# Mutating a minibinder against a DUF4440 domain-containing protein

The target is a DUF4440 domain-containing protein from Acidobacteriaceae.

Target sequence: MKLNPKFALAASLTVLALSTTVHAEDLSRDILVRENMVWETFVGSQPNITAFKQLLAPDYLCIEATGVLMNEAENVDQLKILTFSSFQIHDPHVIRISAKSALIVARVHFEGTAGGQKMDGETLTSTVWIKQGKTWLAQLHQETFKK

Starting minibinder: EEISPEEFKEIFKDVKEAGKGFDPDNWEEDIEKLRERLNKKFGRDFTKSQVALFVRVVLLILQ

Modelled complex:
Amino acid sequence: MKLNPKFALAASLTVLALSTTVHAEDLSRDILVRENMVWETFVGSQPNITAFKQLLAPDYLCIEATGVLMNEAENVDQLKILTFSSFQIHDPHVIRISAKSALIVARVHFEGTAGGQKMDGETLTSTVWIKQGKTWLAQLHQETFKK
Amino acid sequence: EEISPEEFKEIFKDVKEAGKGFDPDNWEEDIEKLRERLNKKFGRDFTKSQVALFVRVVLLILQ
């Protein structure tokens, strides 16, 4: 029985589509795990500064929701007066930018205190993750207040 | 060195008042000016990122 070229092409396209879908889900899960790990370092009676720093690229930057650009040291200073009790990452969207870079966009609800004041809220966030060796590191984090 | 709840209330009051004059095109400079004023008034050593957090609290909670 001779294989029809149309059937061979269709089979090839089906395999490519399935491969792409599985690869996208693996990346999305990997990046979401890393994003959760960052937020987990913030939660508790004390933030885990050592663990937080280990998740960051060497030239990490953050644009916090009021429009201030911070480096790692400045972000750590902020964490010293901030206590999170919980967070929830909603509707994550992961986009591969390159073999070694990806973007996650999400809506994050958080509960905590800052300077003794209750600070519960919601932001739209984005994080650029870069892969150095086998490890994903946060390169840029940005927050915008939810409308 | 801990900040009392009463001192925080005064800090947030000052942050709220200063925020009325913030220029959207100059947020970082306005934050720095606020930082200098707060540190002088309260005898503290707040960083820019900590003052940005105070502004965030006012925008989310105390508006």

Every structure here is predicted, and every change in binding is a computer model's judgment of those structures rather than a measurement.

## Design 1: T47S

What happens when the binder's loop residue T47 loses a methyl group through T47S? The starting design has no reliably predicted placement on the target, so T47 has no known partners.

The mutant scores about level with the start, which remains the running best. Its placement is equally uncertain.

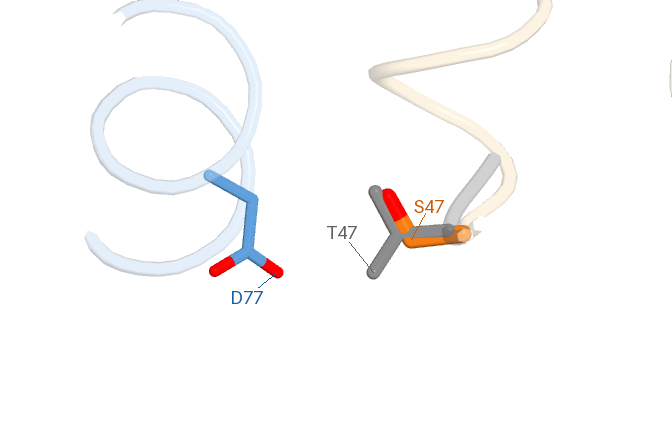
T47S near target D77, with the old side chain in gray, the new one in orange and target residues in blue. Only one of the repeated predictions is pictured each time, with dashes for its possible hydrogen bonds; the text goes by what most predictions agree on, which may be fewer bonds.

## Design 2: V57S

How does V57S fare, putting a small polar side chain into binder helix 3? The valine has no established target contacts.

It scores below the start. Serine offers less nonpolar surface, but with neither design convincingly docked, contacts cannot explain the drop.

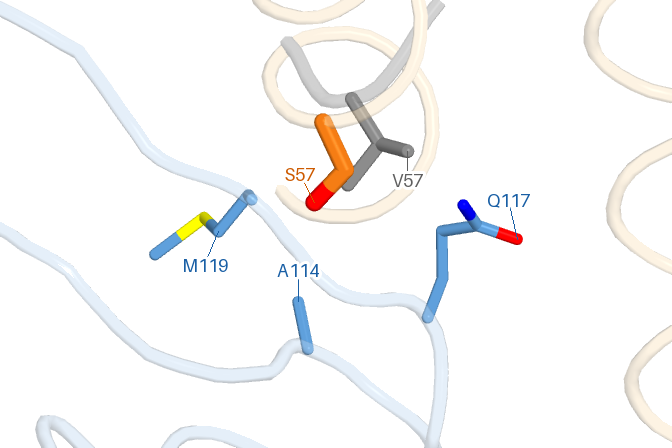
V57S with target A114, Q117 and M119.

## Design 3: F12M

What comes of F12M, which trades a rigid ring in binder helix 1 for a flexible chain? The partners of F12, if any, are unknown.

The result is a poorer predicted binder than the start. Its position on the target stays unresolved, and so does the cause.

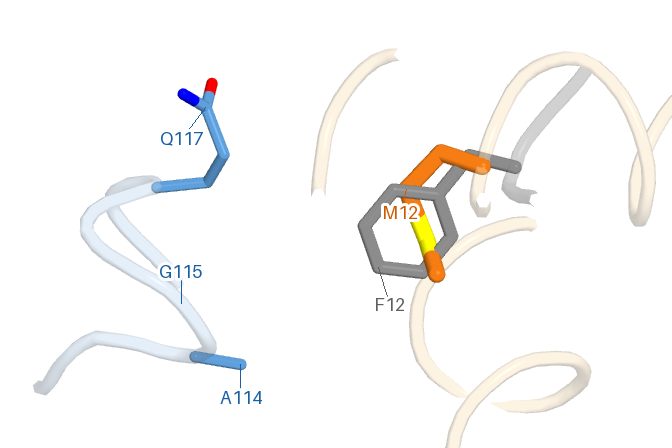
F12M beside target A114, G115 and Q117.

## Design 4: R56F

Does R56F matter, replacing a positive charge in binder helix 3 with an aromatic ring? No contacts can yet be assigned to R56.

Predicted binding is essentially unchanged, and the start is kept. Without a dependable interface, this says little about what the position prefers.

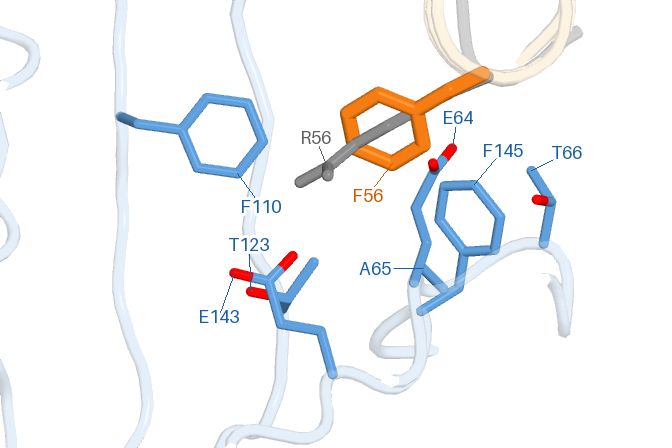
R56F among target residues including E64, F110, E143 and F145.

## Design 5: V55I

What does one extra carbon do in V55I? This helix 3 valine also lacks identifiable target partners.

The design scores much like the start and is set aside. The model still cannot place the binder with confidence.

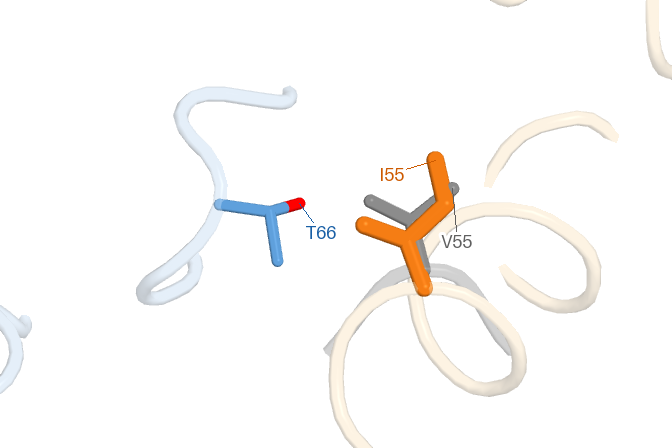
V55I next to target T66.

## Design 6: W27A

How does the binder respond to W27A, which strips a large ring from helix 2? W27 has no trustworthy target contacts.

There is no clear predicted gain or loss. The docking remains uncertain, and the start is still the running best.

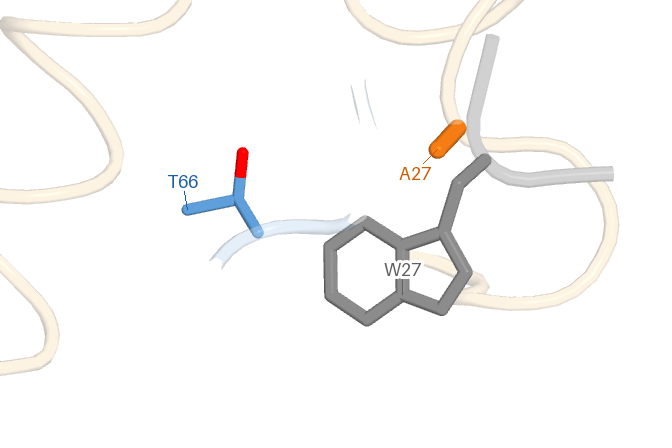
W27A next to target T66.

## Design 7: F8K, W27M, I61R

What follows from F8K, W27M and I61R together, one mutation in each binder helix? All three original residues are hydrophobic, and none has a known target partner.

The design scores above the start and becomes the running best, now with a credible binding position. K8 rests against target G116, M27 grazes T66, and R61 brushes Q117 and K118. Helix 3 supplies most of the interface. These light contacts hardly explain the gain, and no single mutation can be credited.

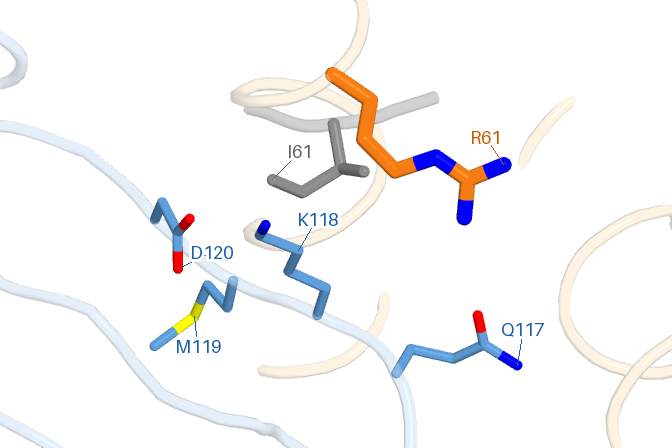
I61R, one of the three mutations, with target Q117, K118, M119 and D120.

## Design 8: S49H, R56Y, R61Y

How does helix 3 take three rings, from S49H, R56Y and R61Y? Binder S49 sits against target M70 and E74, hydrogen-bonds to the E74 backbone and uses its own backbone to bond with Q78. R56 forms salt bridges with E64 and E143 and lies against M119 and F145, while R61 only skims Q117 and K118.

The design is predicted to bind far worse than the running best, and its placement becomes unreliable. Histidine may crowd the serine's site, and tyrosine cannot form salt bridges, but these effects cannot be separated.

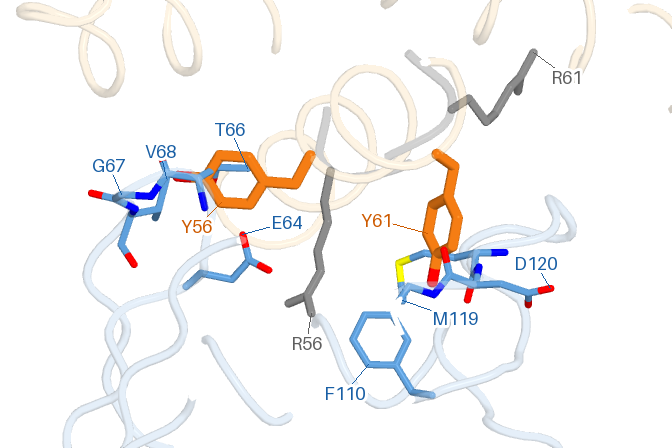
R56Y and R61Y laid onto the earlier design's pose, with target residues including E64, F110, M119 and D120.

## Design 9: L53N

What is the effect of L53N, a polar side chain of similar size? Binder L53, in helix 3, nestles among target Q78, I81, L82, A114 and M119.

This is a large predicted loss, and the model no longer settles on an interface. The pocket is mostly hydrophobic, so an amide would probably give up water there without finding enough hydrogen bonds in return.

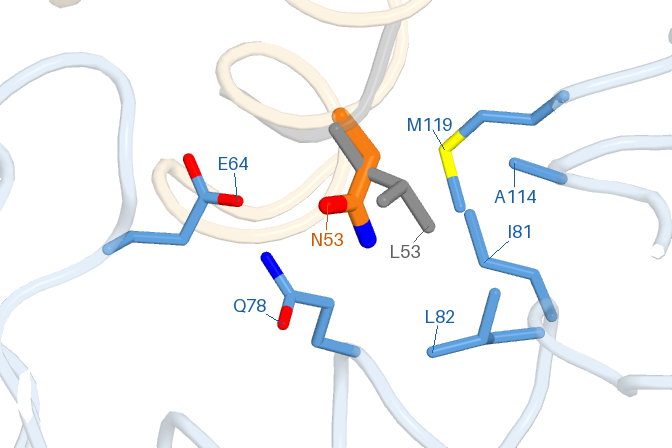
L53N laid onto the earlier design's pose, with target residues including Q78, I81, L82, A114 and M119.

## Design 10: F12S, Q50W, L60W

What happens when F12S removes a ring while Q50W and L60W add two? Binder F12 leans on target Q117. Q50 touches D77 and I81 and hydrogen-bonds to the D77 backbone, and L60 meets F110, M119 and F145.

The combination scores far below the running best and has no dependable placement. Lost packing at 12, a lost hydrogen bond at 50 and crowding at 60 are all plausible causes.

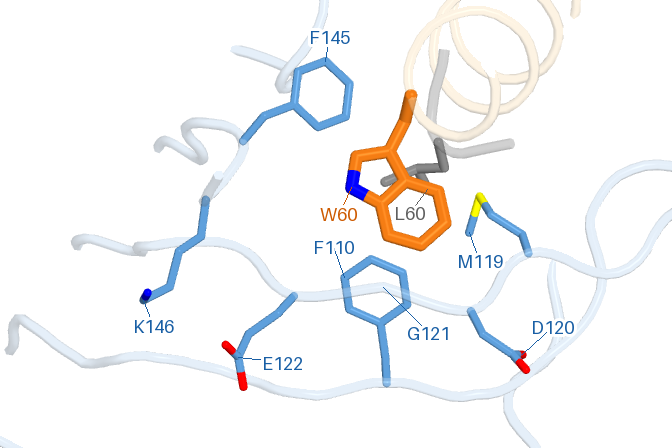
L60W laid onto the earlier design's pose, with target residues including F110, M119 and F145.

## Design 11: R61D

What does reversing a charge near the end of helix 3 do? R61D replaces an arginine that makes only glancing contact with target Q117 and K118.

It yields a better predicted binder, and the new running best. D61 holds no persistent target contact, but binder K8 gains a hydrogen bond to the G116 backbone and V57 now meets Q117. Removing a positive charge near target K118 may help the binder settle, although the contacts do not establish this.

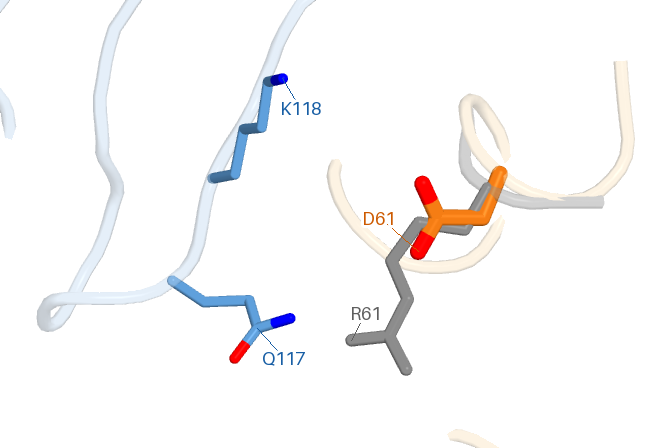
R61D near target Q117 and K118.

## Design 12: F12L

How does F12L compare, keeping the position hydrophobic without a ring? Binder F12 currently lies against target Q117.

Predicted binding is far worse than for the running best. L12 still reaches Q117, while binder K8 picks up G115 and loses its hydrogen bond to the G116 backbone. These shifts do not readily explain so large a drop. Since methionine also scored below phenylalanine, the ring may support the target loop or the binder's own fold in a way that aliphatic chains cannot.

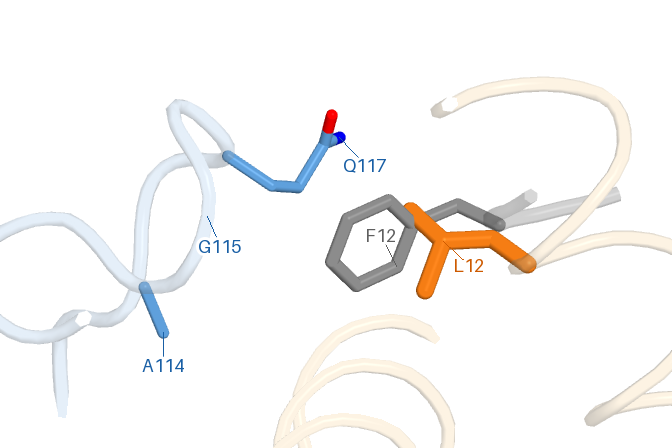
F12L beside target A114, G115 and Q117.

## Design 13: K48F, R56V, L60T

What results from K48F, R56V and L60T, all in helix 3? Binder K48 just reaches target V68. R56 pairs with E64 and E143 and touches M119 and F145, and L60 sits against F110, M119 and F145.

The outcome is a much poorer predicted binder that cannot be docked with confidence. Losing the charge at 56 and nonpolar bulk at 60 could both contribute, and valine and threonine are less suited to helices. The share of each mutation is unknown.

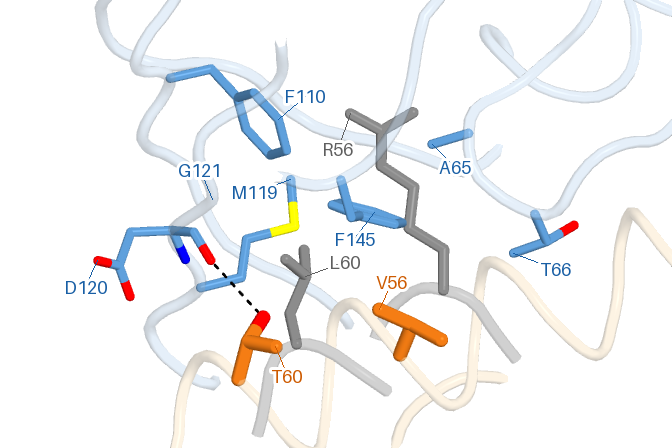
R56V and L60T with target residues including T66, F110, M119 and F145.

## Design 14: F54V

What does F54V do by shrinking a hydrophobic side chain in helix 3? The only target partner of binder F54 is I81.

It scores far below the running best, and the binding position becomes uncertain. Valine is probably too short to cover I81, and the ring may also brace the binder itself. A residue with few partners can still matter greatly.

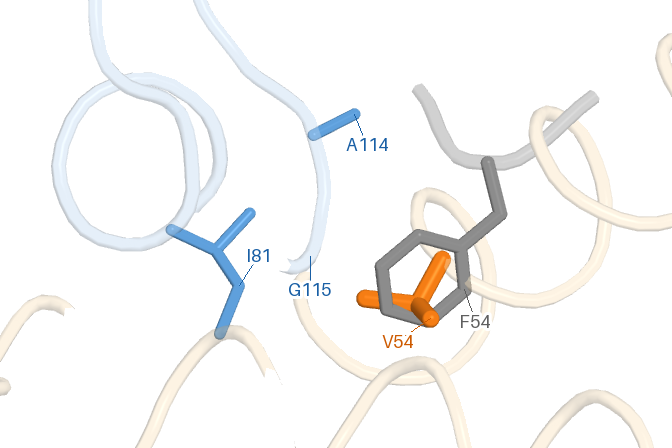
F54V with target I81, A114 and G115.

## Design 15: K8E, R56E, L60V

How do two charge reversals, K8E and R56E, fare alongside L60V? Binder K8 touches target G116 and bonds to its backbone. R56 has its salt bridges to E64 and E143 and contacts with M119 and F145, and L60 meets F110, M119 and F145.

Together they bring a large predicted loss. E56 keeps F145 but puts a negative charge close to E64 and E143. V60 touches G121 and F145, having lost F110 and M119, and L53 also loses M119. E8 contacts G116 and Q117, bonding to the Q117 backbone, while binder I3 reaches G115. Repulsion at 56 and thinner packing at 60 are likely contributors, though neither is isolated.

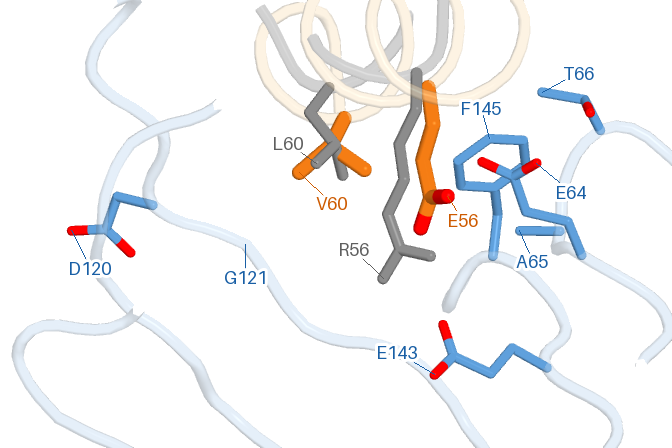
R56E and L60V with target residues including E64, G121, E143 and F145.

## Design 16: R56K

What changes with R56K, which keeps the positive charge on a smaller group? Binder R56 bridges target E64 and E143 while lying against M119 and F145.

This design is predicted to bind far better and takes over as the running best. K56 keeps the E143 salt bridge and rests against E64 and F145. The E64 salt bridge and the M119 contact disappear, as do the contacts of binder L53 with M119 and V57 with Q117. These losses do not explain the gain, but the slimmer lysine may fit the acidic site with less strain.

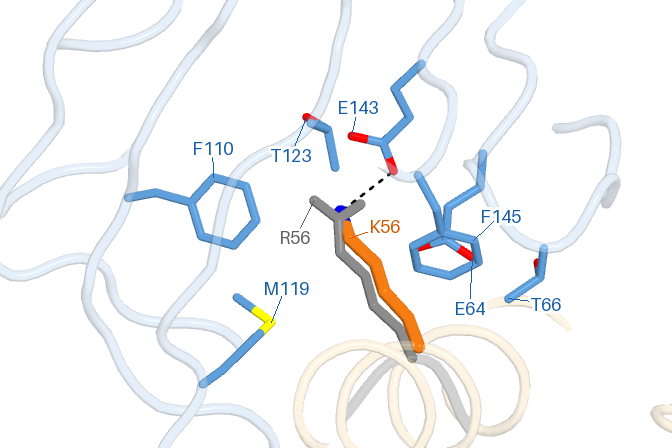
R56K among target residues including E64, M119, E143 and F145.

## Design 17: V57T

What happens when V57T swaps a methyl group for a hydroxyl? Binder V57 now touches target M119.

The design scores about the same as the running best, so valine stays. T57 keeps M119 and adds Q117, and binder L53 regains M119. Threonine preserves valine's branched shape, which may be why it is tolerated whereas serine scored below valine in the starting design.

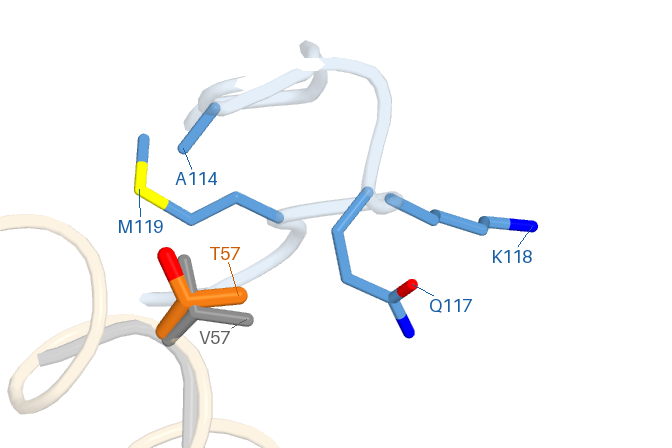
V57T with target A114, Q117, K118 and M119.

## Design 18: K8Q

How does removing a charge from helix 1 with K8Q play out? Binder K8 lies along target G116 and Q117.

Predicted binding holds steady, and lysine is retained. Q8 contacts G115 and G116, while binder Q63 gains a hydrogen bond to the E122 backbone. A positive charge therefore seems unnecessary beside this glycine-rich loop.

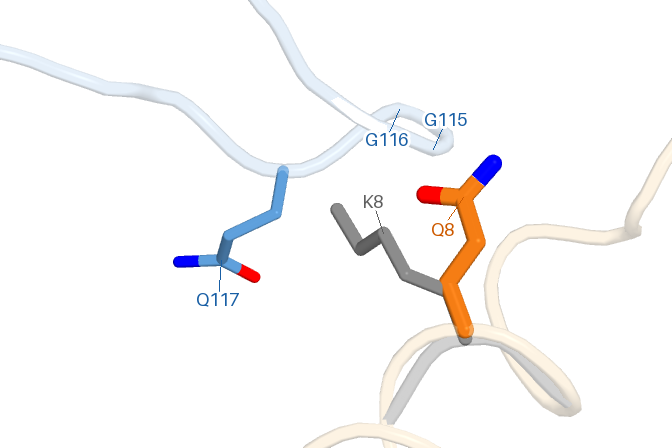
K8Q beside target G115, G116 and Q117.

## What this target wants from a binder

Design 16 is the best overall. It carries F8K, W27M, I61D (by way of arginine) and R56K, scores far above the start and has a confidently predicted interface.

Final minibinder: EEISPEEKKEIFKDVKEAGKGFDPDNMEEDIEKLRERLNKKFGRDFTKSQVALFVKVVLLDLQ

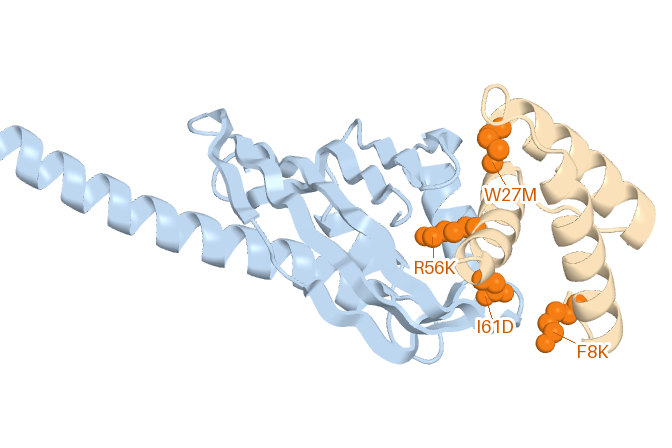
The whole final complex, with the target in pale blue, the binder in pale orange and side chains that differ from the start as orange spheres.

The predictions favor an interface carried by binder helix 3. They call for leucine at 53, against target Q78, I81, L82 and A114, and a large ring at 54, over I81. At 56 they favor a positive charge paired with target E143, with lysine well ahead of arginine. Valine or threonine suits 57, next to M119.

Binder L60 covers target F110, M119 and F145, while S49 and Q50 hydrogen-bond to the target helix at E74, D77 and Q78. Keeping all three looks prudent, although they were only mutated in combinations.

Beside the target's G116 and Q117, the predictions prefer phenylalanine at binder position 12 and accept lysine or glutamine at 8. At 61, aspartate scores above arginine despite making no lasting contact.

The predictions argue against a polar residue at 53 and against shrinking the rings at 12 or 54. Less directly, they warn against bulk at 49 or 50, resizing L60, and an uncharged or acidic residue at 56.